A phenylalanine on a strand, with leucines and a cysteine nearby, marks this site on a bacterial ethanolamine utilization protein. The binder is a nanobody, numbered sequentially rather than by an antibody scheme. Nothing here was measured: all structures and binding outcomes are computed.

Target: MPDSPFQREDAVEERGSSGNFRGTLEYVPGKQVTLAHVIRNPRKSLCSSVGVDHPGALGLMTITPGEGSIIAADIASKSATVNIEFVDRFTGCLLFTGEVSAVETALRATVQSLKDILGFFPAPITHS

Starting nanobody: EVQLVESGGGLVQAGGSLRLSCVASGINVEDRILAWYRQPPGNERDWVATIIEEVTIYADSVKGRFTVSRDNAKNTLYLQMNSLEPEDTATYYCWDMGAKIWGQGTLVTVSS

Structure prediction before any mutation:
């Protein structure tokens, strides 16, 4: 599997893929995941506010450019048993639901795939 | 219906502070996933912060300088902006995820 040219994309760095290098202190890439967050055991009122029925967890992402949210939704839905609840290419926002482990798996896989395949700078995954 | 109204924008010198308000009607701010976005002149809207229950998450560019809070009694979301820089110049919008509703925005101009 020719893994071509991944590491020389825009800049510098590193997190990532197998093989390489480090990030840059002053570089902010034009493609990035800006938010990656898991809400565990969300309150009933929060679930109602987004039209979902008591999932074990909510996964939330914000991605720039916003069209990345469409690609992220596809990756997330193929990575684990999650439901895609909301995708908005203008805000770059993606919301998906499922069991906690499924949401965490989908979120992790999506951040990693956006980085490795499409060159998006990753965000750390946070939890509440 | 659901309405969000931002206010509090204005002209401020670099290093200054400003507090924006987003007054909501038709929803209770305590029950929602709410966010602040900003649109610099001539650019797309950028995410600034999201508040979910008791947790607020910030974009790296504003972390440590901006604070989001809610006043449930006034049904209002706030954005406290400190140590403002010229690159913070933008129209600021609040946004409700469930209703997919924006406010009309409030302009912040940071002069050097």
């Amino acid at each position: 599997m020719p893994d071509s040219p991944f590491q020389r994309e825009d800049a510098v760095e590193e997190r990532g893929s197998s093989g390489n290098f480090r990030g840059t202190l002053e570089y902010v890439p034009g493609k990035q995941v800006t938010l990656a967050h898991v809400i565990r055991n969300p309150r009933k009122s929060l679930c109602s506010s987004v039209g979902v029925d008591h999932p074990g967890a909510l996964g939330l992402m914000t991605i720039t450019p916003g069209e990345g949210s469409i690609i992220a939704a596809d990756i997330a839905s193929k990575s684990a048993t999650v439901n895609i609840e909301f995708v908005d290419r203008f805000t770059g926002c993606l919301l998906f639901t499922g069991e906690v482990s499924a949401v965490e798996t989908a979120l992790r896989a999506t951040v990693q795939s956006l980085k490795d395949i499409l060159g998006f700078f990753p965000a750390p995954i946070t939890h509440s | 219906e659901v309405q969000l109204v931002e206010s509090g924008g204005g002209l401020v010198q670099a290093g200054g502070s400003l507090r924006l308000s987003c007054v909501a009607s038709g929803i209770n701010v305590e029950d929602r996933i709410l966010a602040w976005y900003r649109q610099p002149p001539g650019n797309e809207r950028d995410w600034v912060a999201t508040i979910i229950e008791e947790v607020t998450i910030y974009a790296d560019s504003v972390k440590g300088r901006f604070t989001v809070s809610r006043d449930n009694a006034k049904n209002t979301l706030y954005l406290q902006m400190n140590s403002l820089e010229p690159e913070d110049t933008a129209t600021y919008y609040c946004w409700d995820m469930g209703a997919k509703i924006w406010g009309q925005g409030t302009l912040v101009t940071v002069s050097s």

Each variant adds substitutions to the template, the best design so far.

## Variant 1

Q: If built, would M97K beat the template at binding?

A: Probably not; it is predicted to fall far short. Met97 in CDR3 packs against target Val50, Leu60, Phe86, Cys93 and Leu95. Lysine yields no reliable pose, probably because this greasy patch cannot accommodate a charge.

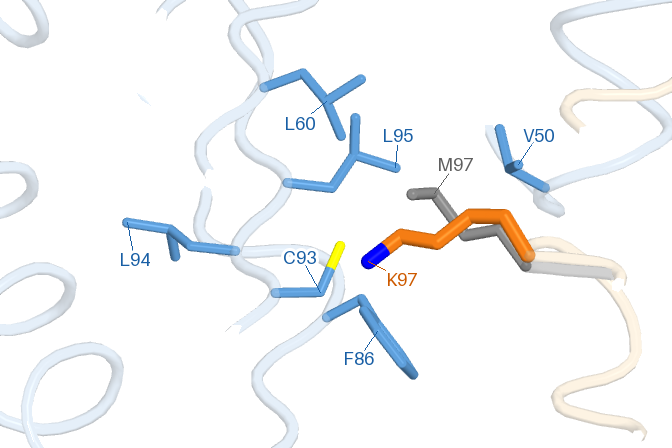
M97K overlaid near target Leu60, Phe86 and Leu95, with the old side chain gray, the new orange and target residues blue. Only one of the repeated predictions is pictured each time, with dashes for its possible hydrogen bonds; only those that persist from model to model count as bonds in the text.

## Variant 2

Q: Which binds more tightly, E53F+K100T or the template?

A: The template, by a wide predicted margin. CDR2's Glu53 forms a salt bridge with target Arg43, and CDR3's Lys100 rests on target Phe86. The variant cannot be placed confidently, and either substitution could be responsible.

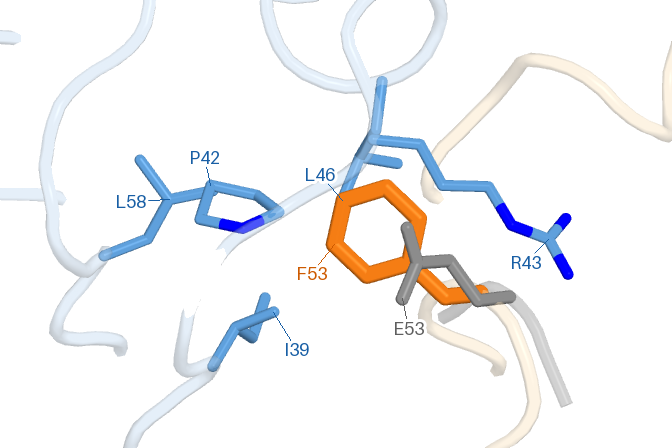
E53F overlaid near target Arg43 and Leu46.

## Variant 3

Q: Briefly, what does D31E+R32W do to binding?

A: It severely impairs predicted binding. In CDR1, Asp31 hydrogen-bonds to target Ser45 and Arg32 lies against target Ser49. No dependable pose remains; perhaps the larger side chains fit this helix poorly.

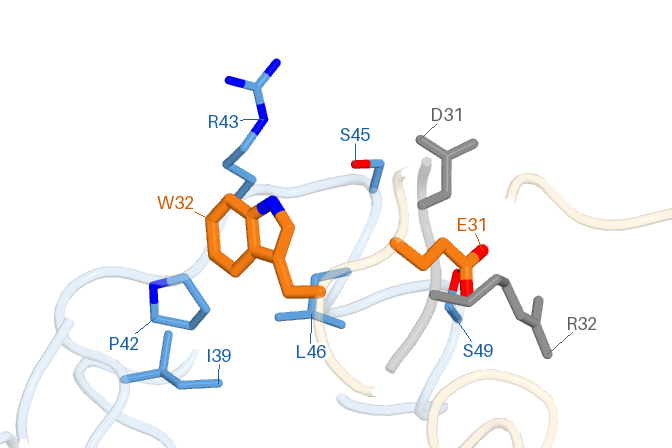
D31E+R32W beside target Ser45 and Ser49.

## Variant 4

Q: Would switching to D31M+E53L improve binding?

A: No, a major setback is expected. Two acidic binder residues turn hydrophobic, giving up the side-chain polar bonds to target Ser45 and Arg43. That may explain why no convincing pose emerges.

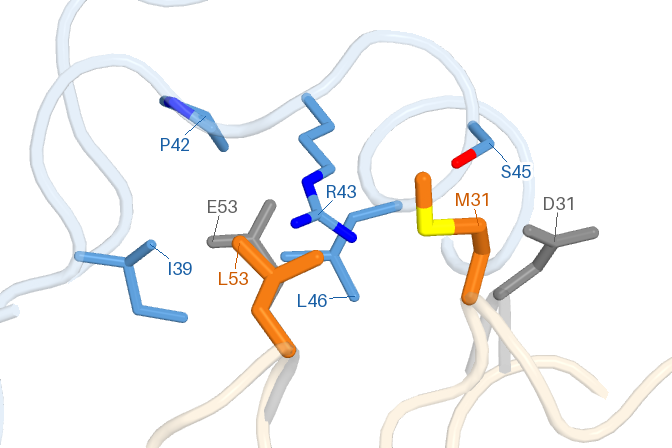
D31M+E53L overlaid near target Arg43 and Ser45.

## Variant 5

Q: Does I33D make a stronger or weaker binder?

A: Much weaker, by prediction. CDR1's Ile33 packs against target Leu46, where a carboxylate would likely shed water without finding a partner. The variant has no trustworthy pose.

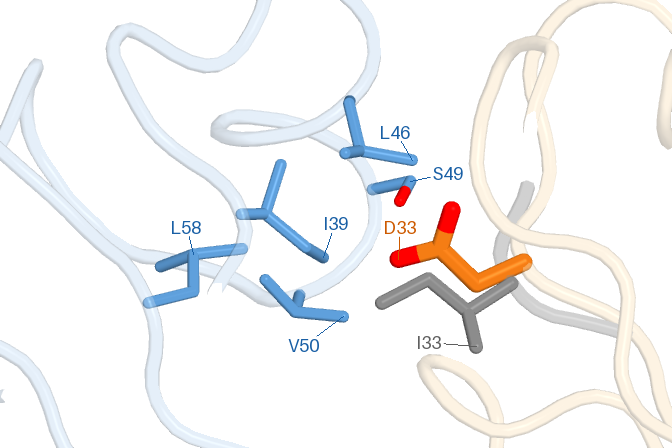
I33D overlaid near target Leu46 and Val50.

## Variant 6

Q: Would I33M+E54K outperform the template?

A: Probably not; its predicted binding is far poorer. Met33 keeps target Leu46 and adds Val50, while CDR2's Glu54, which grazed target Arg43, becomes a lysine without steady contact. Charge repulsion or the loss of isoleucine's branched shape could be the cost.

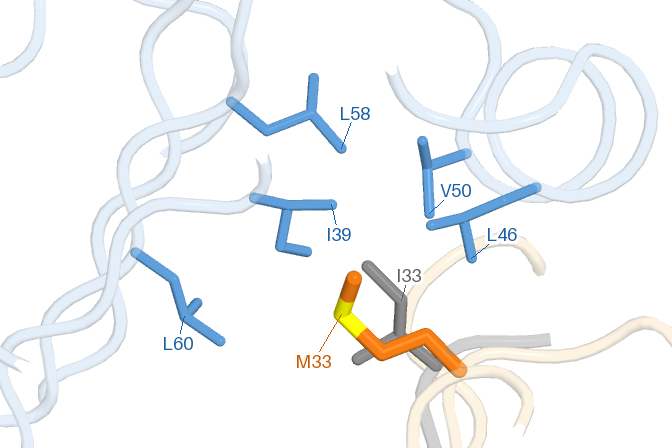
I33M near target Leu46 and Val50.

## Variant 7

Q: Between E53Q+I57L and the template, which binds more tightly?

A: The variant is predicted to, and becomes the template. Gln53 still packs against target Arg43 and Leu46, without glutamate's salt bridge or hydrogen bond. CDR2's Leu57 keeps target Leu35 and His37. Binder Ile33 gains target Val50, and binder Asp31 now pairs with Arg43, possibly compensating. Neither substitution can be credited alone.

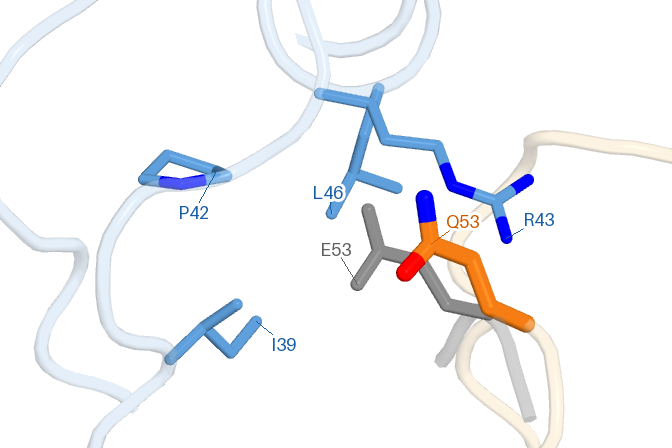
E53Q beside target Arg43 and Leu46.

## Variant 8

Q: How does D31V+W95H affect binding?

A: Predicted binding drops sharply, with no credible pose. Valine cannot reproduce Asp31's bonds to target Arg43 and Ser45. In CDR3, histidine offers less surface than Trp95, which covers target Phe86, Thr91 and Cys93. Either loss could matter.

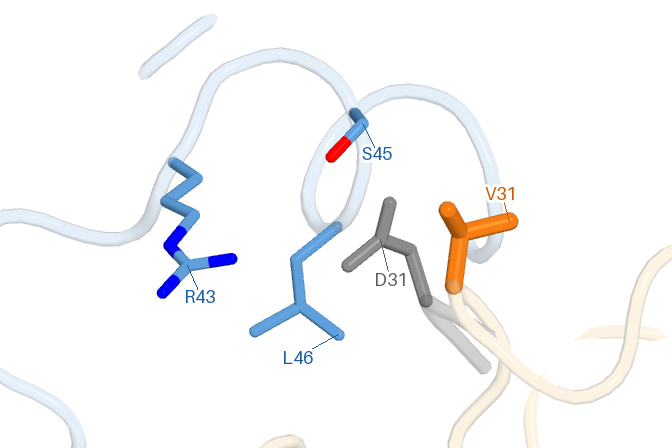
D31V overlaid near target Arg43 and Ser45.

## Variant 9

Q: Would adopting D31Q+L57W be an improvement?

A: No, it is a predicted setback. Gln31 still touches target Ser45 but loses that hydrogen bond and the Arg43 salt bridge. Trp57 retains target Leu35 and His37, yet the pose shifts, perhaps from its bulk, and binder Val55 leaves target Ser128.

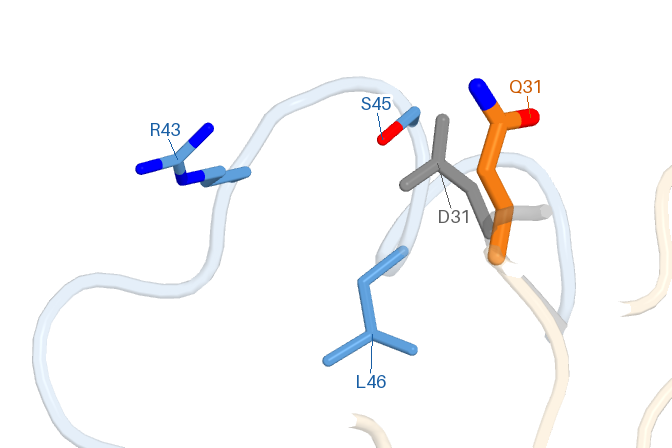
D31Q beside target Arg43 and Ser45.

## Variant 10

Q: Is L57M+M97F a stronger or weaker binder?

A: Far weaker, as modelled. Met57 keeps leucine's partners. Phe97 holds target Leu60 and Phe86 and adds Cys93, but loses Val50 and Leu95. A rigid ring may fit less well than flexible methionine, though the pair obscures the cause.

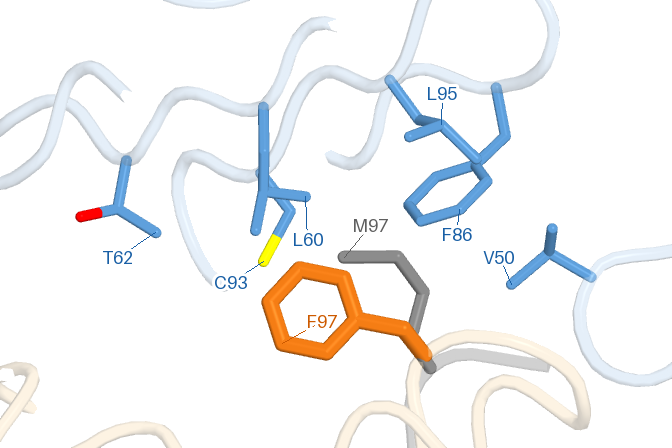
M97F among target Leu60, Phe86 and Cys93.

## Variant 11

Q: If made, would I52V+G98I beat the template?

A: Most likely yes, so it is carried forward. CDR2's Val52 preserves packing on target Ile39 and Leu46. In CDR3, Gly98 only skimmed target Ser49 and Val50, whereas Ile98 packs against them, plausibly filling a gap. The pose shifts: binder Ile33 trades target Val50 for Leu95, and binder Gln53 hydrogen-bonds to target Arg43's backbone. The gain belongs to the pair.

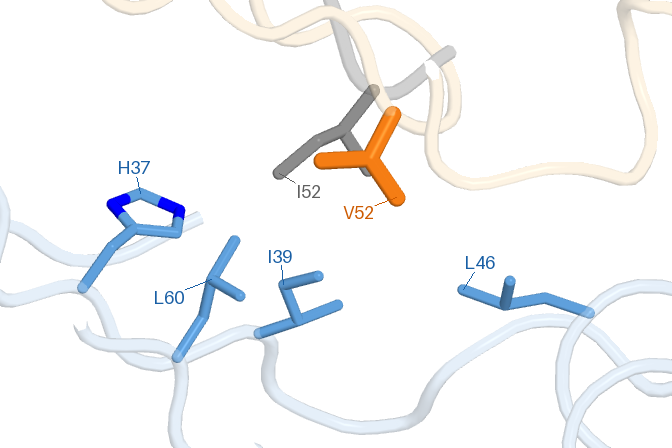
I52V near target Ile39 and Leu46.

## Variant 12

Q: Which is the tighter binder, T50A or the template?

A: The template, by far, in the prediction. CDR2's Thr50 only brushes target Leu35 and Leu60, and alanine makes no steady contact. So little contact does not explain so large a loss.

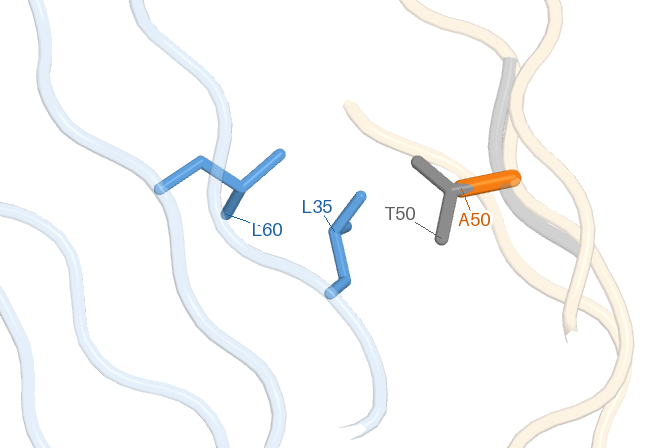
T50A near target Leu35 and Leu60.

## Variant 13

Q: Briefly, R32S and binding?

A: It improves predicted binding and joins the template. Binder Arg32 by now merely grazes target Ser49, and serine just brushes target Leu46. The contacts leave the gain unexplained; shedding a long, underused charged side chain may help.

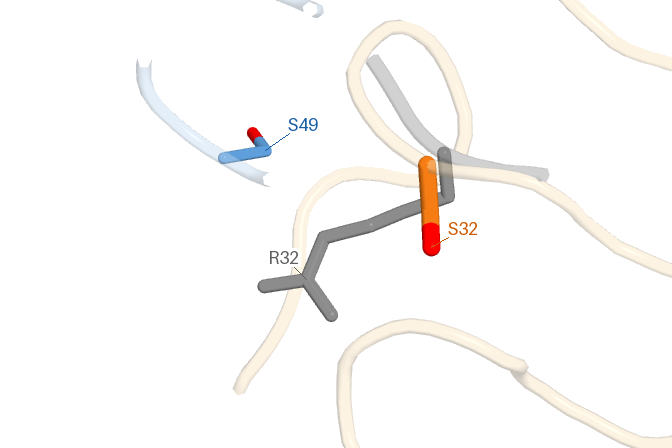
R32S near target Ser49.

## Variant 14

Q: Would moving to S32F+W95I help binding?

A: No, a large setback is predicted. Phe32 gains target Ser49, but Ile95 loses Phe86 and Cys93 and scarcely reaches Thr91. Binder Met97 also leaves target Leu60 and Leu95, suggesting that the tryptophan supports this whole cluster.

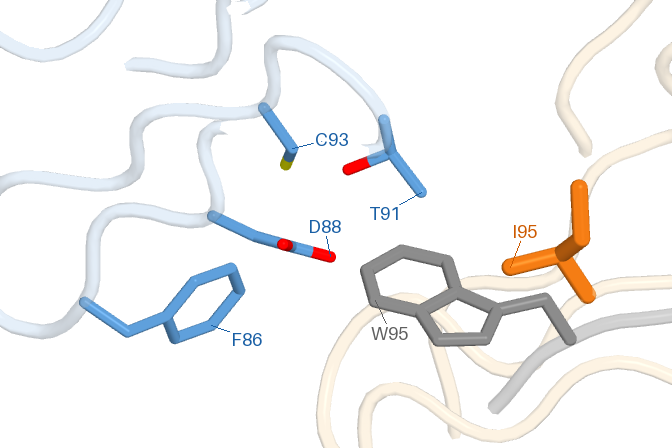
W95I near target Phe86, Thr91 and Cys93.

## Variant 15

Q: Would L57F+A99T bind more strongly or more weakly?

A: More weakly, by prediction. CDR3 position 99 has no steady contact before or after. Phe57 keeps target Leu35 and His37, but binder Val55 and Met97 lose target Ser128 and Leu95, respectively. The ring may nudge the binder out of place.

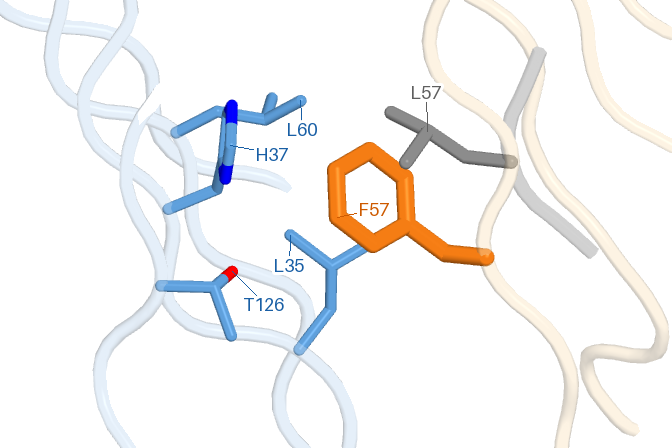
L57F against target Leu35 and His37.

## Variant 16

Q: Could S32R+V55I outdo the template?

A: Probably not; it is expected to fall short. CDR2's Ile55 touches target Ser128 as valine did, Arg32 makes only glancing contact, and binder Trp95 loses target Phe86. Restoring arginine undoes an earlier gain, so isoleucine need not be at fault.

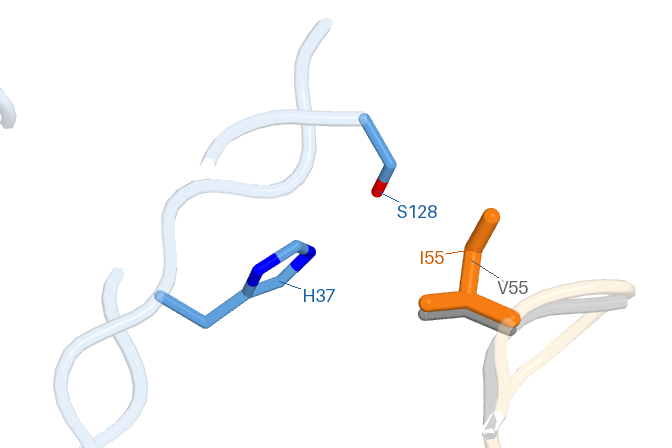
V55I near target His37 and Ser128.

## Variant 17

Q: Which holds the target better, E54Q+L57R or the template?

A: The template is strongly favored in the prediction. Its Glu54 now forms a salt bridge with target Arg43, which glutamine forfeits. Arg57 abandons target Leu35 and His37 for a hydrogen bond to Thr34's backbone. The pose shifts, and binder Ile33 loses target Leu46 and Leu95. Both substitutions plausibly contribute.

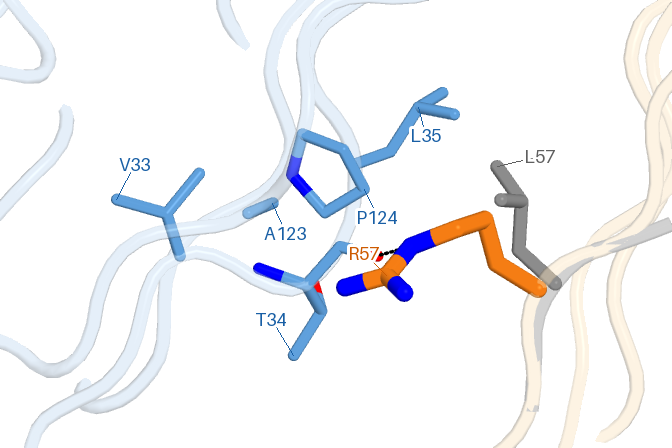
L57R near target Thr34 and Leu35, with the old binder laid onto the new pose.

## Variant 18

Q: What does S32A+L57F mean for binding?

A: A severe predicted loss. Ala32 has no steady contact, and Phe57 keeps target Leu35 and His37. Binder Val55 and Met97 again lose their grip on target Ser128 and Leu95, which points to the shared phenylalanine. Binder Val52 also leaves target Leu46.

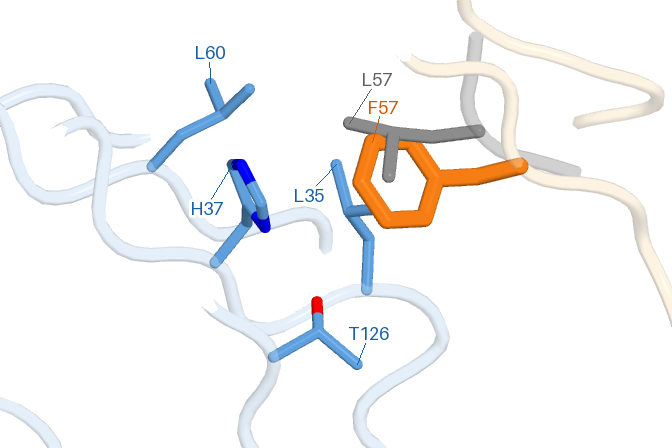
L57F beside target Leu35 and His37.

The best design is variant 13, carrying R32S+I52V+E53Q+L57's parent substitution I57L+G98I. It has a confidently modelled interface and is predicted to bind far better than the start.

Final nanobody: EVQLVESGGGLVQAGGSLRLSCVASGINVEDSILAWYRQPPGNERDWVATIVQEVTLYADSVKGRFTVSRDNAKNTLYLQMNSLEPEDTATYYCWDMIAKIWGQGTLVTVSS

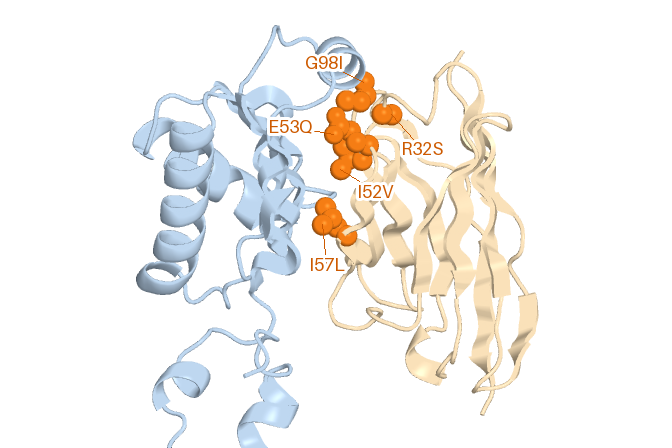
The final complex, with the target pale blue, the binder pale orange and side chains that differ from the start as orange spheres.

The predictions favor hydrophobic cover for the patch around target Phe86, supplied by the binder's broad Trp95 and flexible Met97. Binder Ile33, Val52 and Ile98 extend that cover to target Leu46 and Val50. Framework Tyr37 and Trp102 meet target Thr91, and Trp47 meets target Leu35, though none was varied.

Around target Arg43 and Ser45, polar binder residues are favored: Asp31, Gln53 and Glu54, with a small serine at 32. The best design also keeps Thr50, and uses a medium aliphatic side chain at 57 against target Leu35 and His37.

The predictions argue against charge at binder positions 33 and 97 and against alanine at 50. Less firmly, because these came in pairs, they disfavor replacing Asp31 or Glu54, shrinking Trp95, and putting a ring or arginine at 57.